User: What surface does this minibinder cover on its target, a putative thioesterase domain-containing protein from Poribacteria bacterium?

Target: MTVEHVIGFCFQGMLDYIQQFIDQEIPIARKMGIKVNSYLPTRIALDIPLQANRNHLHTAFGGSIYSGLVLTGCCLLIGNLRANDLAGDVVIQRGEVEYYKPINDDFEVVCALVDMAQISSFLDRFARKGKAEIMLNSTIRVRNELLAEFTGKYVVLANH

Starting binder: SKKEMRRTAMLLIEMIEDALKKVKDEDLSEELLDLAMKLNNIFDALFAGTATKKNLKDGVKYIKQARKALKKAKKEIEEQEANN

Modelled complex:
Amino acid sequence: MTVEHVIGFCFQGMLDYIQQFIDQEIPIARKMGIKVNSYLPTRIALDIPLQANRNHLHTAFGGSIYSGLVLTGCCLLIGNLRANDLAGDVVIQRGEVEYYKPINDDFEVVCALVDMAQISSFLDRFARKGKAEIMLNSTIRVRNELLAEFTGKYVVLANH
Amino acid sequence: SKKEMRRTAMLLIEMIEDALKKVKDEDLSEELLDLAMKLNNIFDALFAGTATKKNLKDGVKYIKQARKALKKAKKEIEEQEANN
Repeated sequence: MTVEHVIGFCFQGMLDYIQQFIDQEIPIARKMGIKVNSYLPTRIALDIPLQANRNHLHTAFGGSIYSGLVLTGCCLLIGNLRANDLAGDVVIQRGEVEYYKPINDDFEVVCALVDMAQISSFLDRFARKGKAEIMLNSTIRVRNELLAEFTGKYVVLANH
Repeated sequence: SKKEMRRTAMLLIEMIEDALKKVKDEDLSEELLDLAMKLNNIFDALFAGTATKKNLKDGVKYIKQARKALKKAKKEIEEQEANN
């Protein structure tokens, strides 16, 4: 068993939790066929099939690309909130996307933080104040080629 | 606490995954991988709410071992970068 194979099976309970959240709370994402591939505190990957998300040119629909980019950051925060027994509503406040090239295969969306300190600081602020903001970056690569890039400002609010 | 241990295990597993991408020492890589698997078992038990007293005791031990192993990994990586 290789290093990546073993690490890729870590956090299965968390993967199931996030997948169930998507399927139950975000019906359009379920219809898009979005699957959680992997989770770490500073990085999450979602898989999106091309077939359900194709446009008239048989490439990925721009709306599906944007939705996937937005959702991936949401899922990273949802996972970290659950892991720390914090309850909050994740919303996106602002998003900017760059579409570099058409996407003509099934694709993976990755949201990653540069530093563990960023997520720890965010969680601490939320736990103390009931509200916190964080900037997240998400990308789409197919065969290691960067096809789209996204930056989003997310806000988490204590729920009622 | 159980909540703190669950969070710590999760963070250490990620640090180990990152270290494994850079560490070249085979013995250290095997040590890090073994600790990641052990910490993941502790995380899963805590996440599911089924952790035993033995799990918690082992968790303390594995966390200490993981921090020590990651310190060794940091030194190796710094040595690699200094040789560039």

Model: Two binder helices cover a largely nonpolar patch around target Val6, Cys10, Phe11 and Pro41, bordered by polar Thr42, Arg82, Asn84 and Asp85. All structures and effects described here are computed predictions, unconfirmed by experiment. Each variant is compared with the parent sequence, meaning the best design so far.

User: What does changing binder Arg7 to Leu do?

Model: Arg7, in the first helix, hydrogen-bonds to target Asn84 and Ser120. With leucine, the modelled interaction gets much stronger, and this becomes the parent sequence. Leu7 rests against target Ala83 and Asn84, while binder Lys3 gains a hydrogen bond to the Asn84 backbone. A compact nonpolar side chain probably fits here better than a long charged one.

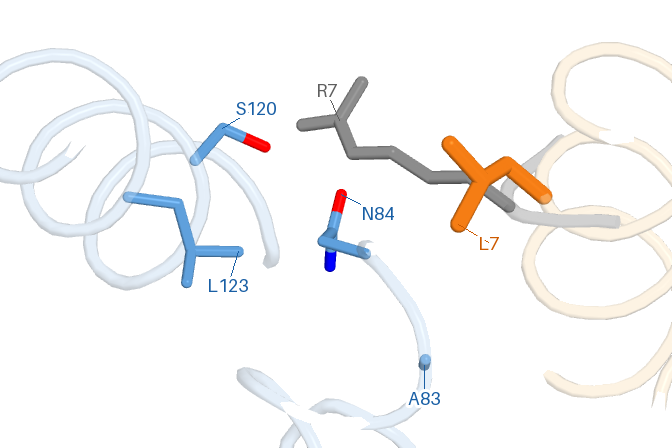
Binder Arg7 to Leu, with the old side chain gray, the new one orange, and target Ala83, Asn84, Ser120 and Leu123 blue. The close-ups each come from a single predicted structure, whose polar contacts are dashed; the text follows the consensus of the predictions, so the two can differ.

User: And Leu7 to Glu?

Model: This replaces the leucine lying against target Ala83 and Asn84. The modelled interaction gets much weaker, so Leu7 stays. No reliable placement emerges for the binder, but leucine outperforming residues of either charge suggests a nonpolar preference.

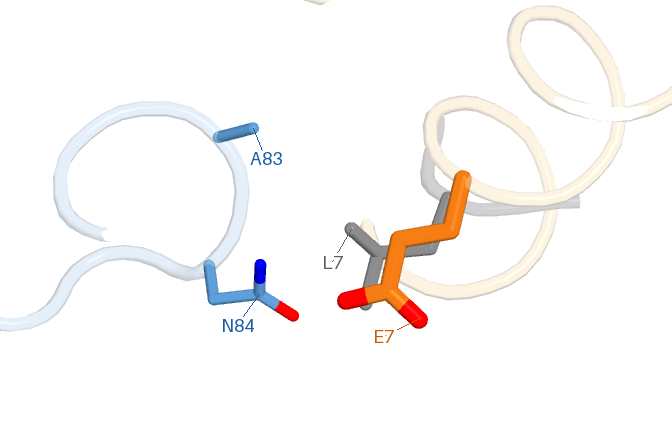
Binder Leu7 to Glu, beside target Ala83 and Asn84.

User: What about Glu14 to Gln?

Model: Glu14, in the first helix, touches target Leu40, Pro41 and Thr42, hydrogen-bonding to the last. The change strengthens the modelled interaction and is kept. Gln14 retains those contacts, reaches target Met116 and adds a hydrogen bond to the Thr42 backbone. Unlike a carboxylate, its amide can donate hydrogen bonds, which may explain the gain.

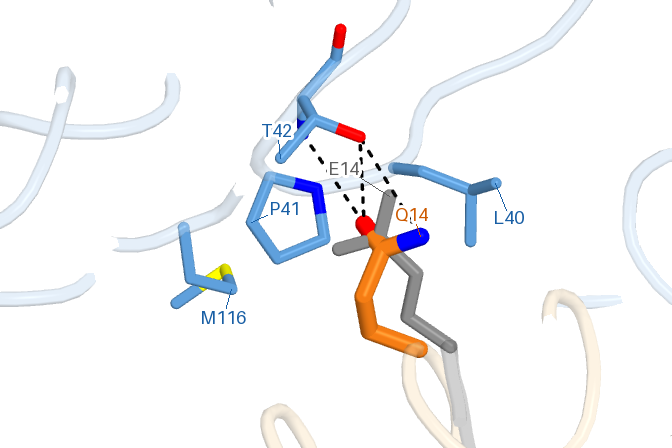
Binder Glu14 to Gln, with target Leu40, Pro41, Thr42 and Met116.

User: How does Leu33 to Pro fare?

Model: Leu33, in the second helix, leans on target Val6. The modelled interaction gets weaker, and the parent sequence stands. Pro33 touches target Met1 instead. Proline lacks the backbone hydrogen used in helical bonding, so it may distort the helix.

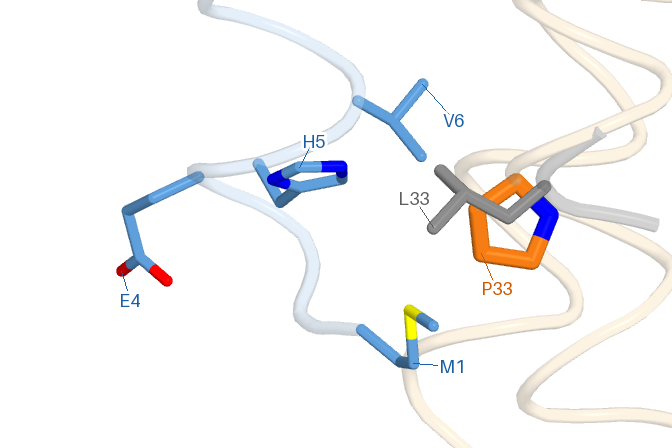
Binder Leu33 to Pro, near target Met1, Glu4, His5 and Val6.

User: Suppose Arg6 to Trp comes with Ile13 to Val?

Model: Both lie in the first helix. Arg6 forms a salt bridge with target Asp85 and hydrogen-bonds to the Ala83 backbone, close to the like charge of Arg82. Binder Ile13 touches target Phe11. The pair makes the modelled interaction much weaker and is dropped. Trp6 keeps the backbone bond, and Val13 meets target Cys10 and Phe11. The lost salt bridge is a plausible cause, though neither change is isolated.

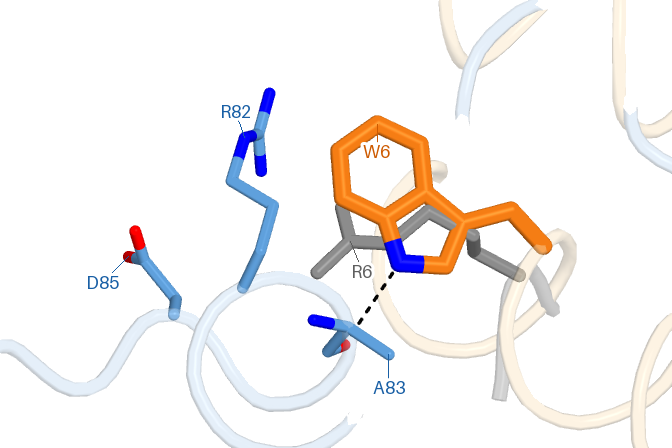
Binder Arg6 to Trp, with target Arg82, Ala83 and Asp85.

User: What happens with Met10 to Trp?

Model: Met10 extends from the first helix to sit among target Phe11, Pro41 and Ala83. The modelled interaction weakens sharply, so methionine remains. The prediction cannot settle on a bound arrangement. Tryptophan's rigid rings are probably too bulky for a space that flexible methionine fits.

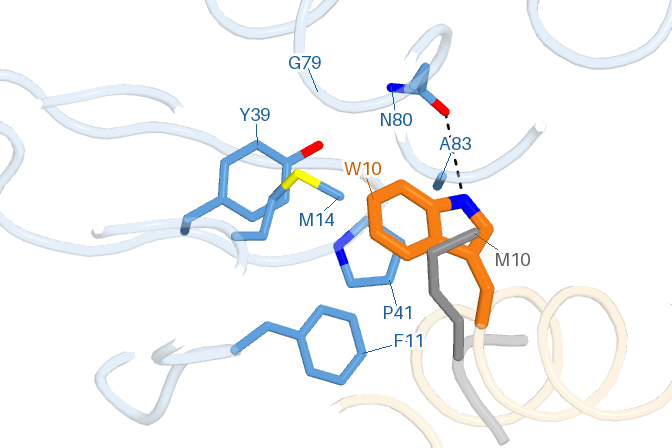
Binder Met10 to Trp, among target residues including Phe11, Pro41 and Ala83.

User: And Phe43 to Met?

Model: Phe43, in the second helix, lies against target Phe11. A much weaker modelled interaction follows, and the change is discarded. The new contacts are too uncertain to describe, but hydrophobicity alone seems insufficient, perhaps because Phe11 is best matched by another flat ring.

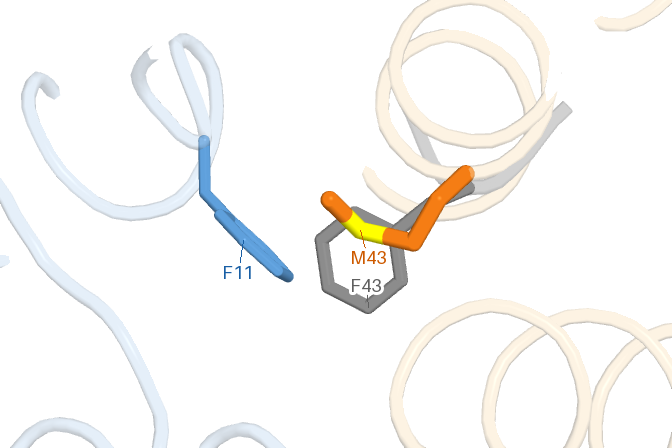
Binder Phe43 to Met, next to target Phe11.

User: What about Met10 to Ile, Glu17 to Tyr and Phe47 to Pro together?

Model: Met10 contacts target Phe11, Pro41 and Ala83, and Glu17, further along its helix, touches target Val6 and Leu40. Phe47, in the second helix, covers target Gly13, Met14, Tyr17 and Arg82. The modelled interaction gets far weaker, so none is kept. There is no dependable structure to interpret. Trading a broad ring for proline could be costly, but any of these changes may contribute.

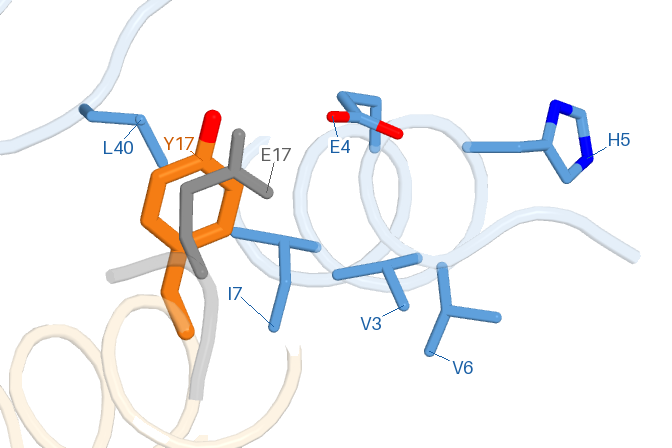
Binder Glu17 to Tyr, near target Val3, Val6, Ile7 and Leu40.

User: How about Lys3 to Arg with Met10 to Ala?

Model: Lys3, early in the first helix, touches target Asp85 and hydrogen-bonds to the Asn84 backbone. Binder Met10 occupies its niche by target Phe11, Pro41 and Ala83. Together the changes greatly weaken the modelled interaction, leaving the parent sequence in place. Arg3 merely touches target Asn84, and Ala10 reaches only target Phe11. Alanine probably underfills the niche, although the lost hydrogen bond may matter too.

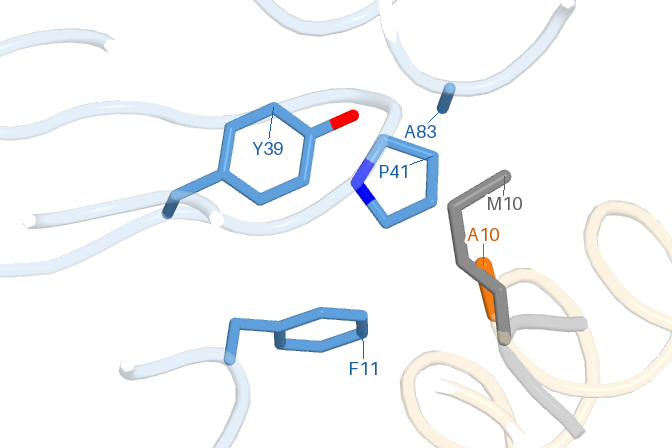
Binder Met10 to Ala, with target Phe11, Tyr39, Pro41 and Ala83.

User: What does Asn40 to Met do?

Model: Asn40, in the second helix, contacts target Cys10 and hydrogen-bonds to the Phe11 backbone. The modelled interaction becomes much weaker, and methionine is not adopted. Met40 touches target Ile7, Cys10 and Phe11 without that bond, and binder Lys3 loses its own backbone bond. Extra nonpolar contact apparently cannot replace a polar partner for the target backbone.

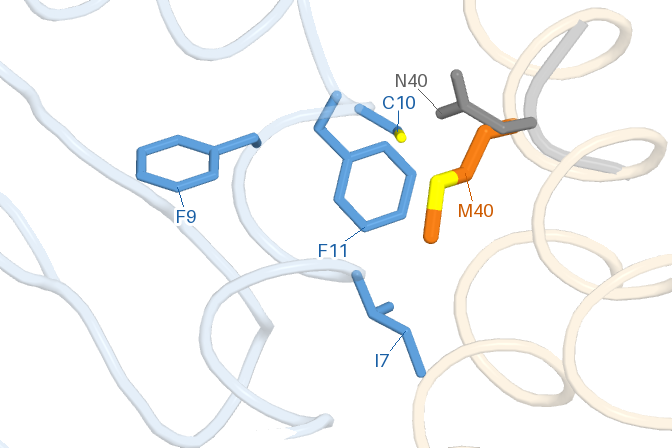
Binder Asn40 to Met, beside target Ile7, Phe9, Cys10 and Phe11.

User: And Leu11 to Lys with Glu17 to Val?

Model: In the first helix, Leu11 touches target Met116, while Glu17 meets target Val6 and Leu40. The modelled interaction gets stronger, and both changes enter the parent sequence. Lys11 still touches target Met116, and Val17 sits against target Ile7 and Leu40. Removing a charge from those oily surroundings may help, though the credit cannot be divided.

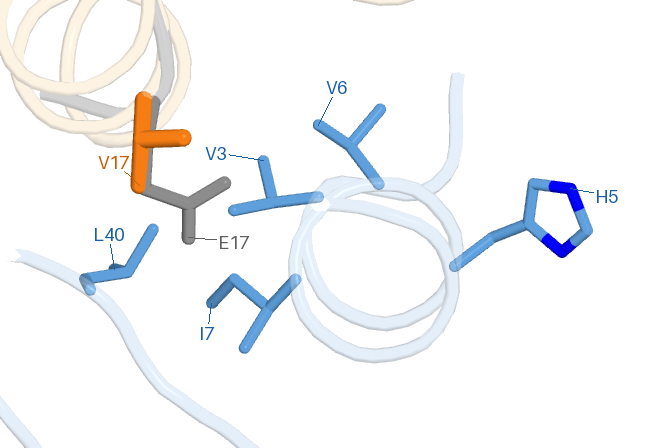
Binder Glu17 to Val, near target Val6, Ile7 and Leu40.

User: What comes of Ala36 to Leu plus Phe43 to Thr?

Model: In the second helix, Ala36 only grazes target Val6 and Cys10, while Phe43 meets target Phe11. This variant has a weaker modelled interaction and is set aside. Leu36 makes fuller contact with both neighbours and Thr43 still reaches target Phe11, but binder Met10 loses target Pro41. Removing the aromatic ring may outweigh anything leucine adds.

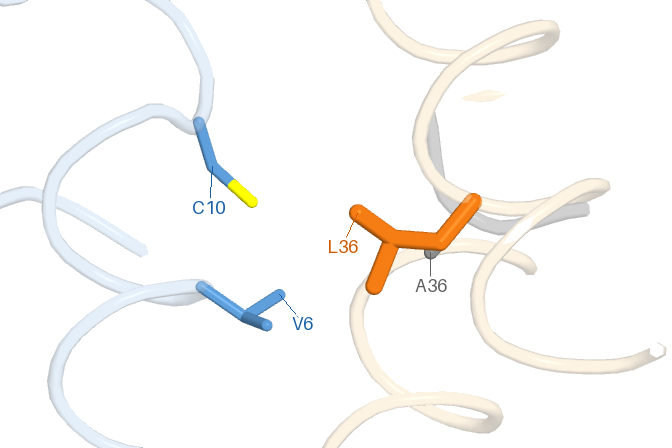
Binder Ala36 to Leu, with target Val6 and Cys10.

User: What about Met10 to Lys and Leu20 to Tyr?

Model: Met10 nestles among target Phe11, Pro41 and Ala83, and Leu20, later in the same helix, touches target Val3. The modelled interaction gets much weaker, so both are dropped. The binder has no trustworthy placement. Burying lysine's charge in a nonpolar niche is a likely penalty, though tyrosine's bulk could contribute.

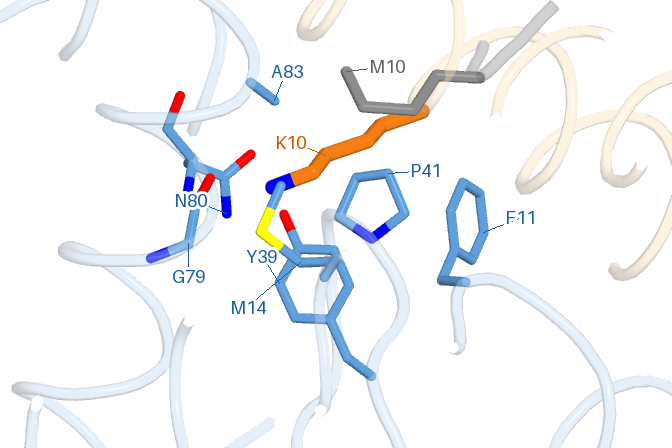
Binder Met10 to Lys, laid onto the parent sequence's pose, near target Phe11, Pro41 and Ala83.

User: And Val17 to Ile with Leu33 to Asn?

Model: Val17 contacts target Ile7 and Leu40, and Leu33 contacts target Met1 and Val6. The modelled interaction is essentially unchanged, so the parent sequence stays. Ile17 adds target Val6, while Asn33 gives it up and keeps target Met1. The effects may cancel, or both may be small.

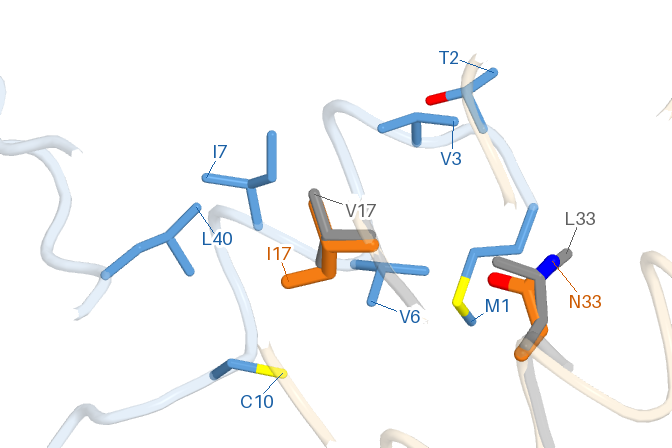
Binder Val17 to Ile and Leu33 to Asn, with target Met1, Val6, Ile7 and Leu40.

User: How does Asn40 to Ser fare?

Model: Asn40 touches target Cys10 and bonds to the Phe11 backbone. The modelled interaction holds about steady, and the parent sequence is retained. Ser40 preserves both contacts and adds target Phe9, while binder Asp44 gains a hydrogen bond to the target's Gly13 backbone. Keeping the bond to Phe11 probably explains why serine is tolerated where methionine is not.

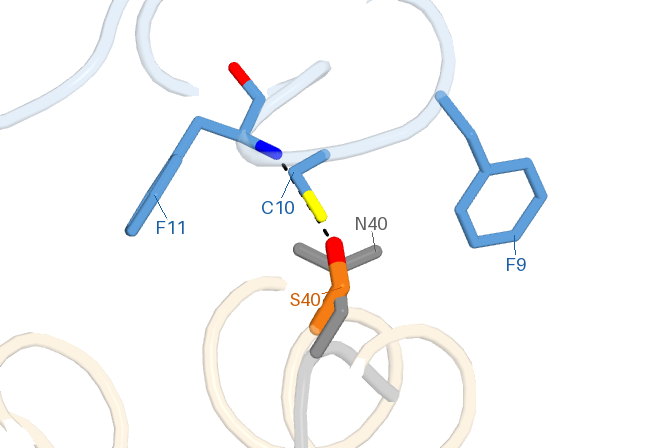
Binder Asn40 to Ser, beside target Phe9, Cys10 and Phe11.

User: What if Arg6 to Lys, Leu33 to Ala and Asn40 to Ser are combined?

Model: Arg6 pairs with target Asp85 and bonds to the Ala83 backbone. Binder Leu33 touches target Met1 and Val6, and binder Asn40 engages target Cys10 and Phe11. The modelled interaction grows stronger, and all three are carried forward. Lys6 and Ser40 preserve the polar links, and Ala33 touches only target Met1. Binder Leu20 shifts to target Val6, binder Lys21 reaches target Val3, and binder Ser40 and Asn41 meet target Phe9. Serine alone is neutral, so the gain presumably involves the other changes, but the contacts do not single one out.

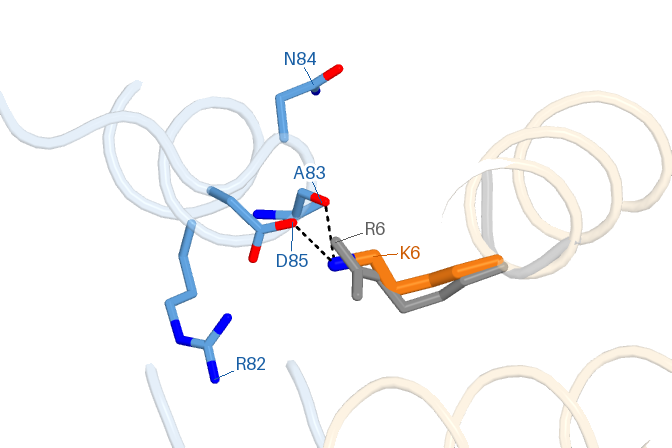
Binder Arg6 to Lys, with target Arg82, Ala83, Asn84 and Asp85.

User: Which design comes out best overall?

Model: That last variant does, with a confidently predicted interface and a much stronger modelled interaction than the start. It carries Arg6 to Lys, Arg7 to Leu, Leu11 to Lys, Glu14 to Gln, Glu17 to Val, Leu33 to Ala and Asn40 to Ser.

Final binder: SKKEMKLTAMKLIQMIVDALKKVKDEDLSEELADLAMKLSNIFDALFAGTATKKNLKDGVKYIKQARKALKKAKKEIEEQEANN

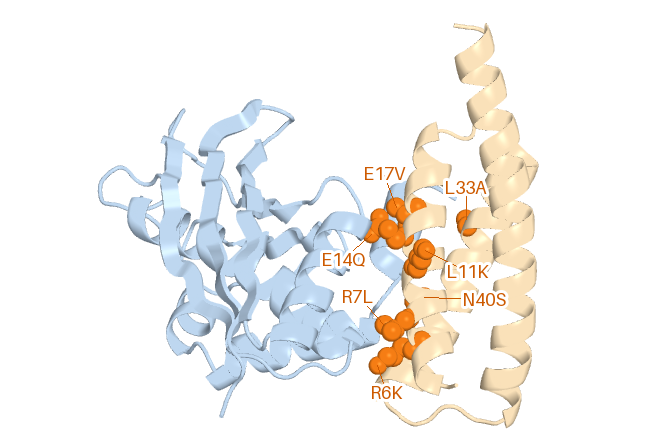
The whole final complex, with the target pale blue, the binder pale orange and side chains that differ from the start as orange spheres.

User: So what does this target want from a binder?

Model: The predictions favor a nonpolar core around target Phe11, with flexible methionine at binder position 10 and an aromatic ring at 43. They also favor leucine at 7, glutamine at 14 to bond with target Thr42, and a small hydrogen-bonding residue at 40 for the target's Phe11 backbone. Combined changes suggest, less firmly, a positive charge at binder position 6 facing target Asp85, a branched nonpolar residue at 17 and phenylalanine at 47. The choices to avoid are charge at 7, bulk at 10 (and probably charge or a tiny side chain there), losing the ring at 43, losing the hydrogen bond at 40, and proline at the otherwise tolerant position 33.